HPr is a small phosphocarrier protein of the bacterial phosphotransferase system. The site bound here is a mostly helical patch with flanking loops, where positively charged and hydrophobic side chains sit close together.

The target sequence: MKQFTYTITDPVGIHARPAGVLAKQAKALDSTVTIAKADGKSAAATKLMALMGLGIKQGDTVTVTVEGGNEETNAAAMEKFFKDNL

The starting antibody Fv: VH: EVQLVESGGGLVQPGGSLRLSCAASGFTFSNFDMNWVRQAPGKGLEWVGEILTKVQSYTTHYAESVKGRFTISRDDSKNSLYLQMNSLKTEDTAVYYCARLDLGEIGGKVILGGLDPWGQGTTVTVSS VL: DIVMTQTPLSLSVTPGQPASISCKSSQSLLFGENEAYLNWVLQKPGQSPQRLIYEMSKRGSGVPDRFSGSGSGTDFTLKISRVEAEDVGVYYCMQSKKLITFGQGTKLEIK

The predicted pose of the binder on its target:
Amino acid sequence: MKQFTYTITDPVGIHARPAGVLAKQAKALDSTVTIAKADGKSAAATKLMALMGLGIKQGDTVTVTVEGGNEETNAAAMEKFFKDNL
Amino acid sequence: EVQLVESGGGLVQPGGSLRLSCAASGFTFSNFDMNWVRQAPGKGLEWVGEILTKVQSYTTHYAESVKGRFTISRDDSKNSLYLQMNSLKTEDTAVYYCARLDLGEIGGKVILGGLDPWGQGTTVTVSS
Amino acid sequence: DIVMTQTPLSLSVTPGQPASISCKSSQSLLFGENEAYLNWVLQKPGQSPQRLIYEMSKRGSGVPDRFSGSGSGTDFTLKISRVEAEDVGVYYCMQSKKLITFGQGTKLEIK
């Protein structure tokens, strides 16, 4: 299991466009990727509607958990995605 | 068939108000972010604003040129999008289009399809 | 805001000849190796805008295969391999990475 935290900088938060790209990328990985809010609510990154339903906004800190498969490589790719898009 | 139809355009004096409507059909309206885009006579396309879905608390965003004067709303039970325009200026003269952000999952693949469809537009003329 | 800059702003083409339109963004639009938050929109004379290309290179439904899109981080190209009379209109690039913005448009005419 690999895990990192990220504080959202996008003024709109995790909205349809970056959520759609995140879901595309997560579906291509051999790891399970989970996005969790500080309050403990979470969604699989592959589940577009559940991910958007978390209501993650600018300034929120999320915990990203990457489990199974090529965890280290996939966690690095996910951290880069958040930095480049959120 | 997926369709958007705008209405409510007309002639209005500077400082006036107007409310535009966009009726949606042929898709699950409540699942999609919606946008207003305008085109002044002889000019290019200008994004006006967006309204997100219920899961995103119907959050709105606006172009700086209209912020504070225009308000976007939606009624998912009526498959309708609205644009309330207040304090109208002559530079607001344009054809106003509604457009759907075509984003969703088809056959297990997520599609980021941009704006599709667009409505036919409704004309707003602001003139004394 | 992400600024989108199109060149040329006007293009006059002999039927059957190729055409190429450039669009540059002030920020990278890539989200994958061959995928970007870049769209092309066509507005034919007297008509509303319609989707042409999405995700940088994918054709919208009903769009002929003579239209192709390509690009890199900030530089994007729409190509028409053989221009036909029905291709006249104004072509806009559009980004959806942030709040949507459009290029200035490129008017395509037949000479």

Numbering runs sequentially along each chain, with no antibody scheme. Heavy-chain and light-chain residues belong to the binder. Every structure and effect on binding below is a prediction model's educated guess, and none has been measured. Each mutant is built on the working design, the best so far, and compared with it.

## Two edits in CDR-L3

What does light-chain Ser96Lys/Lys98Tyr do, given that both original residues make backbone hydrogen bonds to HPr's Arg17? Computed binding goes down sharply. No reliable pose emerges, so neither edit can be singled out, though a new lysine near Arg17 could be repelled.

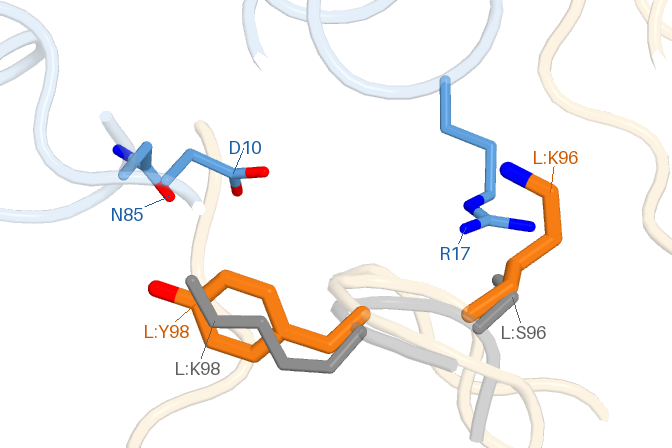
Light-chain Ser96Lys/Lys98Tyr, with old side chains in gray, new ones in orange, and HPr's Asp10, Arg17 and Asn85 in blue. In every panel, a dashed line is a polar contact in that particular model; some don't hold up in repeat predictions, and the text doesn't count them.

## Glutamine in CDR-H3

Heavy-chain Leu103 rests against HPr's Ala16 and Arg17. How does Leu103Gln fare? It ranks far lower, and the complex cannot be modelled with confidence. A polar amide may be a poor match for the nonpolar surface that leucine covers.

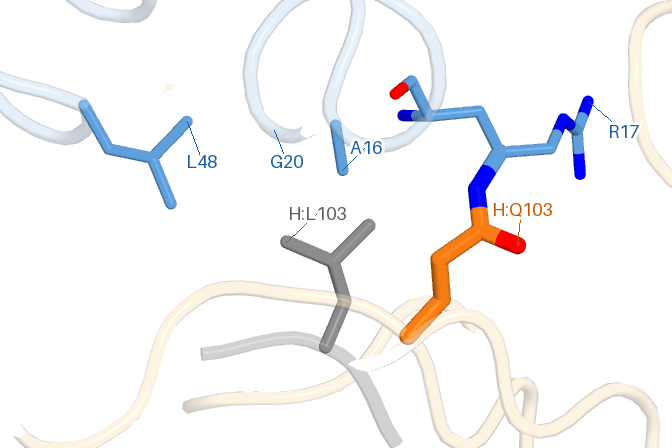
Heavy-chain Leu103Gln beside HPr's Ala16, Arg17, Gly20 and Leu48.

## An amide in CDR-L2

What happens when light-chain Glu55Gln neutralizes a salt-bridge partner of HPr's Lys24? The edit is expected to hurt badly. There is no trustworthy pose to inspect, but the missing negative charge is a likely cause.

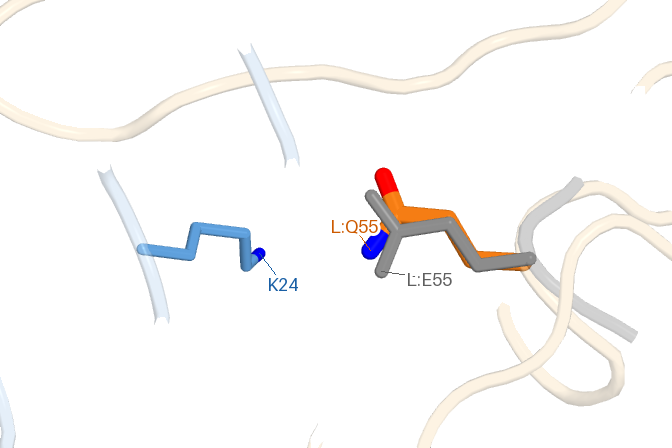
Light-chain Glu55Gln with HPr's Lys24.

## Valine in CDR-H3

How does heavy-chain Leu103Val, which shortens the side chain lying on HPr's Ala16 and Arg17, compare? It ranks higher and becomes the working design. Valine keeps only the Ala16 contact, so the gain may reflect the fit of its compact, beta-branched shape.

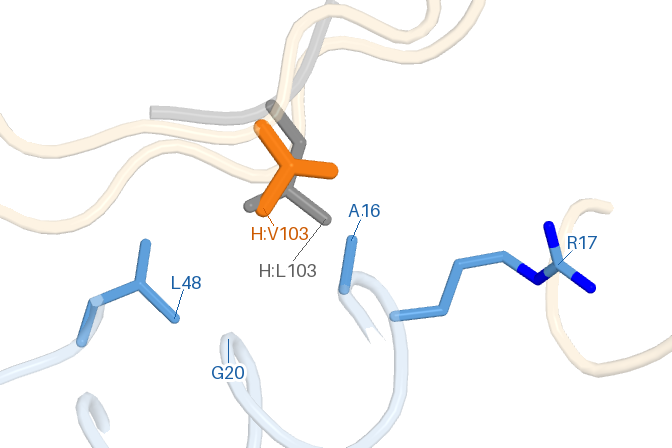
Heavy-chain Leu103Val among HPr's Ala16, Arg17, Gly20 and Leu48.

## The glycine next door

Heavy-chain Gly104 just grazes HPr's Leu48. What does Gly104Glu change? Computed binding goes up, and the edit is kept. The glutamate hardly reaches Leu48 either, but heavy-chain Val103 now meets it, while light-chain Lys98 loses its backbone bond to HPr's Arg17. The benefit may be indirect, through a shift in the loop.

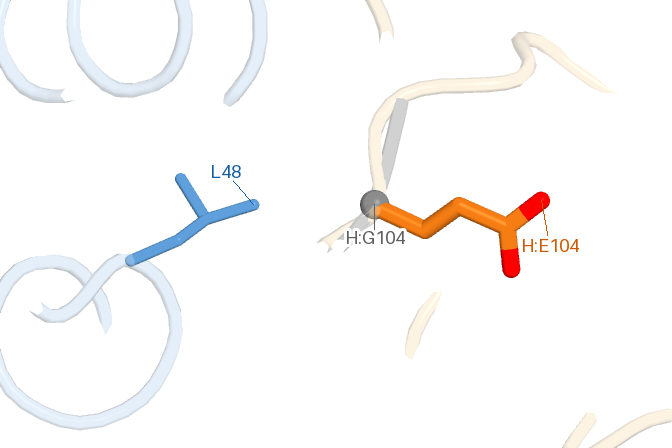
Heavy-chain Gly104Glu near HPr's Leu48.

## Arginine in CDR-H3

What about heavy-chain Leu101Arg, at a leucine that leans on HPr's Arg17? It is predicted to diminish binding greatly. The two arginines end up close together, and their repulsion probably outweighs a new backbone bond from light-chain Lys97 to Arg17.

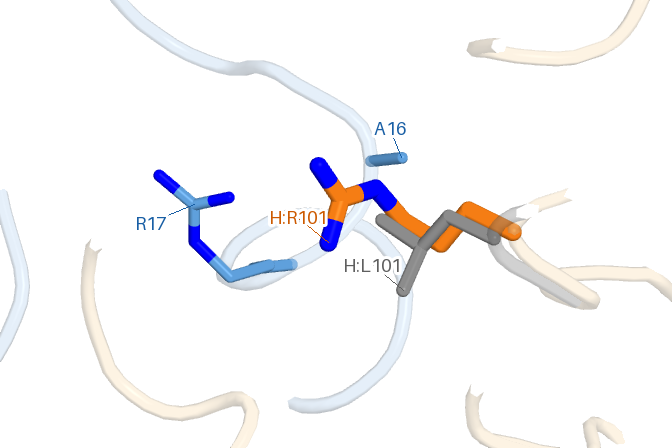
Heavy-chain Leu101Arg with HPr's Ala16 and Arg17.

## Two heavy-chain valines

Heavy-chain Val55, in CDR-H2, touches HPr's Gly53 and makes a backbone bond to its Lys57. Val110, in CDR-H3, covers HPr's Gly20, Ala23, Lys24 and Lys27. Where does Val55Leu/Val110Ser rank? Far lower. The leucine touches Met52 and Gly53 but loses the Lys57 bond, while the serine holds only Lys24. Uncovering the helix plausibly matters, though the edits are not tested separately.

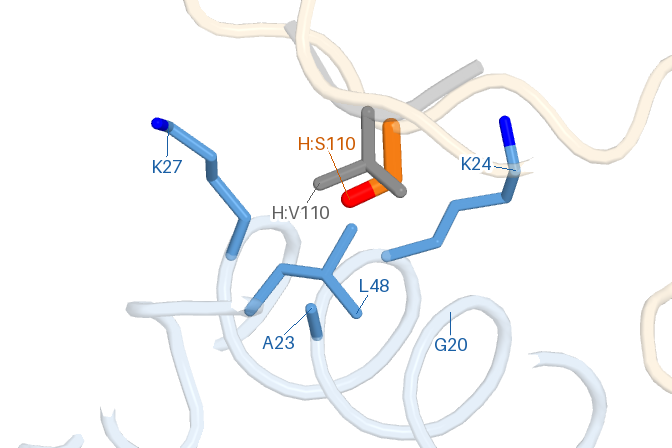
Heavy-chain Val110Ser against HPr's Gly20, Ala23, Lys24 and Lys27.

## Aspartate in CDR-L2

Light-chain Glu55Asp shortens the acid paired with HPr's Lys24. Does length matter? Computed binding goes down. The salt bridge survives, but Lys24 loses its backbone bond with heavy-chain Val110 and its packing with heavy-chain Leu112 and light-chain Phe31. Reaching a shorter partner may pull the lysine out of place.

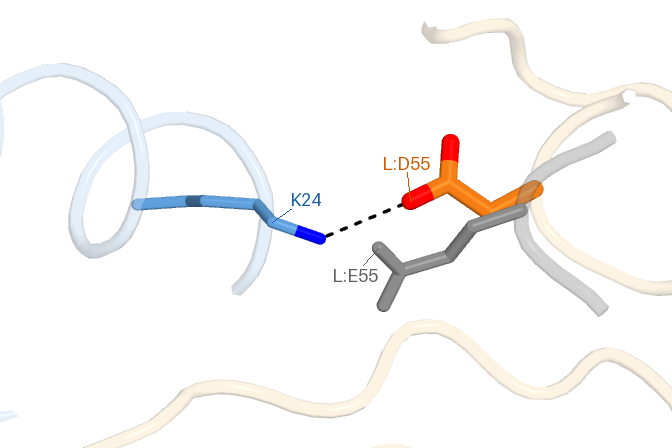
Light-chain Glu55Asp with HPr's Lys24.

## A pair of aromatics

Heavy-chain Asp33, in CDR-H1, skims HPr's Ala16, and light-chain Lys98 now only brushes its Arg17. What comes of Asp33Tyr/Lys98Trp? The ranking is about the same, so neither is kept. Tyrosine engages HPr's His15, Ala16 and Met52, and tryptophan its Val12, His15 and Arg17. However, heavy-chain Leu52 and Gln56 lose contacts in the same region, so gains and losses may cancel.

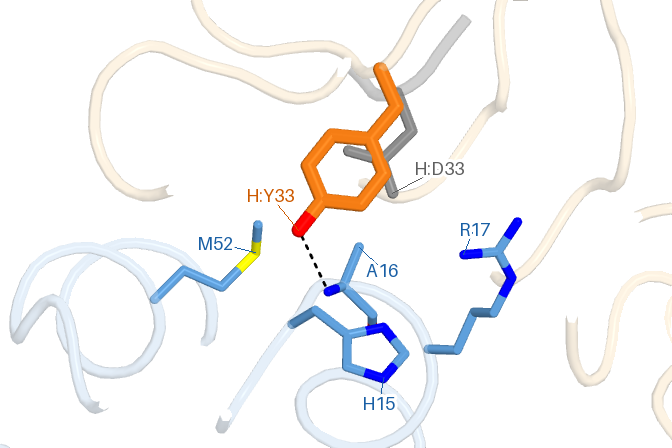
Heavy-chain Asp33Tyr beside HPr's His15, Ala16, Arg17 and Met52.

## CDR-H1 and CDR-L1

Light-chain Phe31 lies on HPr's Val21 and Lys24 and makes a backbone bond to its Gln25. What if Phe31Val accompanies heavy-chain Asp33Met, on the fringe of HPr's Ala16? The mutant ranks lower. Methionine settles against Ala16, but valine retains only Val21, suggesting that the ring's broad coverage is missed.

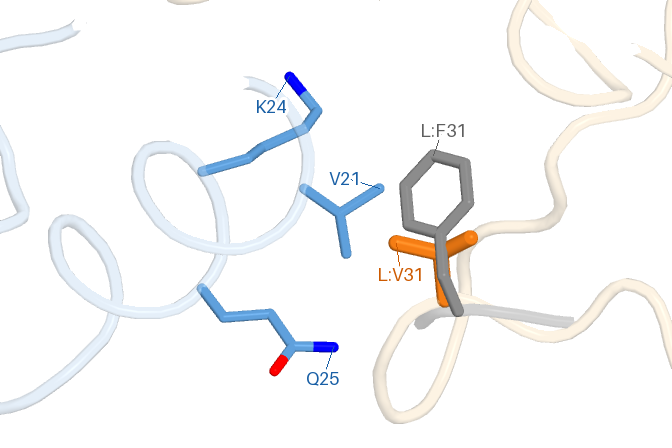
Light-chain Phe31Val with HPr's Val21, Lys24 and Gln25.

## Two less polar side chains

Heavy-chain Gln56, in CDR-H2, contacts HPr's Val12 and His15 and hydrogen-bonds to its Ile14 backbone. Light-chain Tyr37, in CDR-L1, touches HPr's Val21. How does Gln56Met/Tyr37Phe do? The pair is predicted to boost binding and joins the working design. Methionine trades the hydrogen bond for contact with HPr's Gly55, and phenylalanine adds Arg17, although heavy-chain Leu52 and Leu101 lose packing. Better nonpolar fit at either position could explain it.

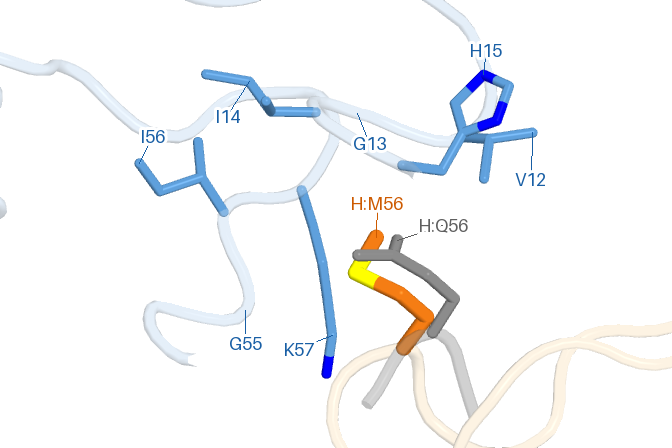
Heavy-chain Gln56Met near HPr's Val12, Ile14, His15 and Gly55.

## Facing two lysines

Heavy-chain Ser57, in CDR-H2, hydrogen-bonds to HPr's Lys57, while light-chain Glu55 pairs with its Lys24. What does Ser57Glu/Glu55Trp bring? Computed binding goes down. The new glutamate forms a salt bridge with Lys57, and tryptophan lies across HPr's Val21 and Lys24. These apparently fail to replace the lost bridge to Lys24.

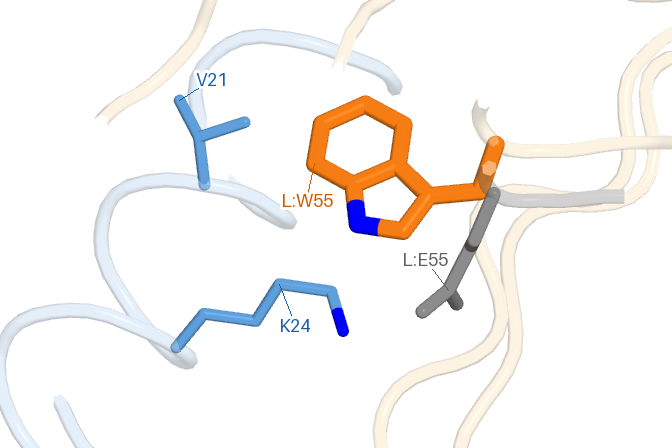
Light-chain Glu55Trp beside HPr's Val21 and Lys24.

## CDR-H1 and CDR-H2

Heavy-chain Asp33 scarcely meets HPr's Ala16, whereas heavy-chain Met56 covers its Val12, His15 and Gly55. Does Asp33Glu/Met56Asn shift the ranking? Hardly, and the working design stays. Glutamate bonds to the Ala16 backbone and asparagine to that of HPr's Ile14, but lost contacts with HPr's Leu48, Gly55 and Lys57 may offset this.

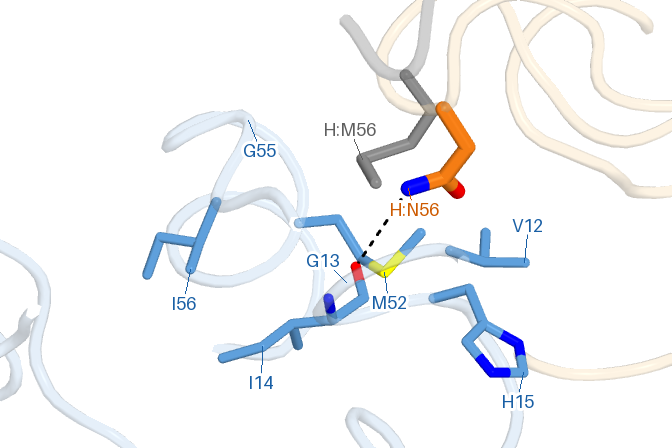
Heavy-chain Met56Asn among HPr's Val12, Ile14, His15 and Gly55.

## Further along CDR-H3

Heavy-chain Glu105 forms a salt bridge with HPr's Lys27, touches its Leu48 and bonds to that residue's backbone. Heavy-chain Gly108 makes a backbone bond to Lys27. How does Glu105Ile/Gly108Pro fare? It is expected to hurt severely. Isoleucine still touches Leu48, but those polar links vanish, which is the probable cause. Proline may also constrain the loop.

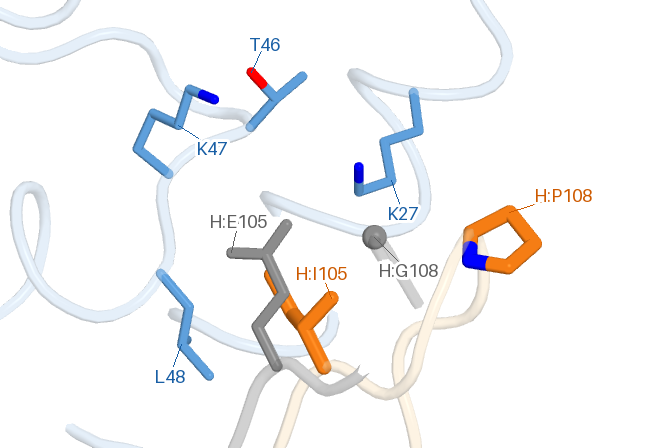
Heavy-chain Glu105Ile/Gly108Pro with HPr's Lys27 and Leu48.

## A leucine in each chain

What if heavy-chain Glu105Leu replaces that same partner of Lys27 and Leu48, alongside light-chain Lys98Leu at the edge of HPr's Arg17? This mutant ranks lower. The light-chain position remains marginal, while heavy-chain Leu105 keeps only the Leu48 packing, again pointing to the glutamate's polar bonds.

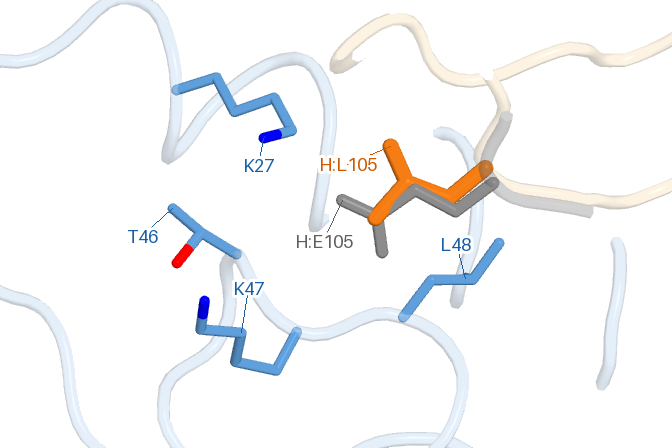
Heavy-chain Glu105Leu near HPr's Lys27 and Leu48.

## Reshaping two hydrophobic residues

Heavy-chain Leu52, in CDR-H2, is just within reach of HPr's Val12 and His15, and heavy-chain Val103 sits on its Ala16 and Leu48. What does Leu52Phe/Val103Ile do? Computed binding goes up, and both edits stay. Phenylalanine presses against Val12 and His15, while isoleucine contacts Ala16 and HPr's Arg17. The larger side chains may fill the space better, even though heavy-chain positions 103 and 105 stop packing against Leu48.

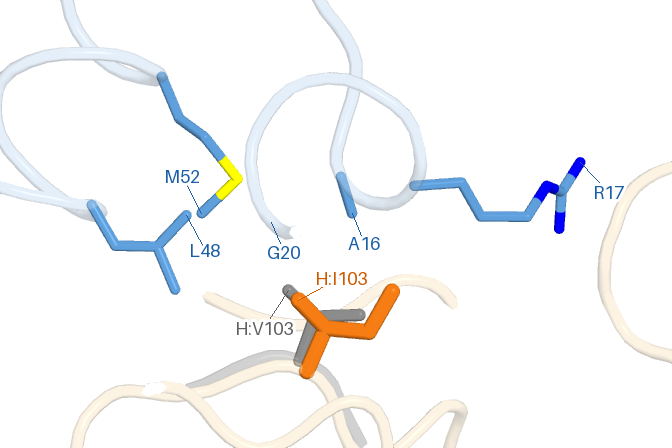
Heavy-chain Val103Ile beside HPr's Ala16, Arg17 and Leu48.

## What HPr wants from a binder

The best design carries heavy-chain Leu52Phe/Gln56Met/Leu103Ile/Gly104Glu and light-chain Tyr37Phe. It ranks far higher than the start, with a confidently predicted interface.

Its sequence: VH: EVQLVESGGGLVQPGGSLRLSCAASGFTFSNFDMNWVRQAPGKGLEWVGEIFTKVMSYTTHYAESVKGRFTISRDDSKNSLYLQMNSLKTEDTAVYYCARLDIEEIGGKVILGGLDPWGQGTTVTVSS VL: DIVMTQTPLSLSVTPGQPASISCKSSQSLLFGENEAFLNWVLQKPGQSPQRLIYEMSKRGSGVPDRFSGSGSGTDFTLKISRVEAEDVGVYYCMQSKKLITFGQGTKLEIK

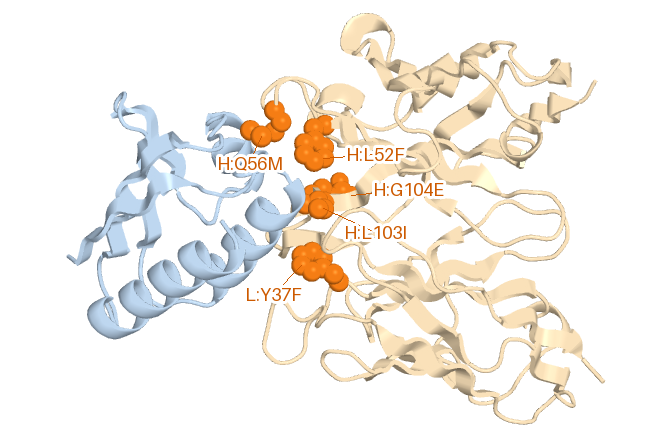
The final complex, with HPr in pale blue, the antibody in pale orange, and side chains that differ from the start as orange spheres.

The predictions favor acids facing HPr's positive charges: heavy-chain Glu50 at Arg17, heavy-chain Glu105 at Lys27, and light-chain Glu35 and Glu55 at Lys24. Reach seems to matter too, since glutamate outranks aspartate at light-chain 55.

They also favor nonpolar cover. Heavy-chain Val110 and Leu112 and light-chain Phe31 and Phe37 lie along the helix around HPr's Val21. A beta-branched hydrophobic residue at heavy-chain 103 suits HPr's Ala16, and heavy-chain Phe52 and Met56 cover its Val12 and His15, though each of those two arrives with another edit. Glutamate at heavy-chain 104 is expected to help, perhaps indirectly.

The predictions argue against adding positive charge near Arg17, putting glutamine at heavy-chain 103, shrinking the side chains over the helix, or removing the acids that meet Lys24 and Lys27. Extra contacts that displace existing ones may bring no computed gain.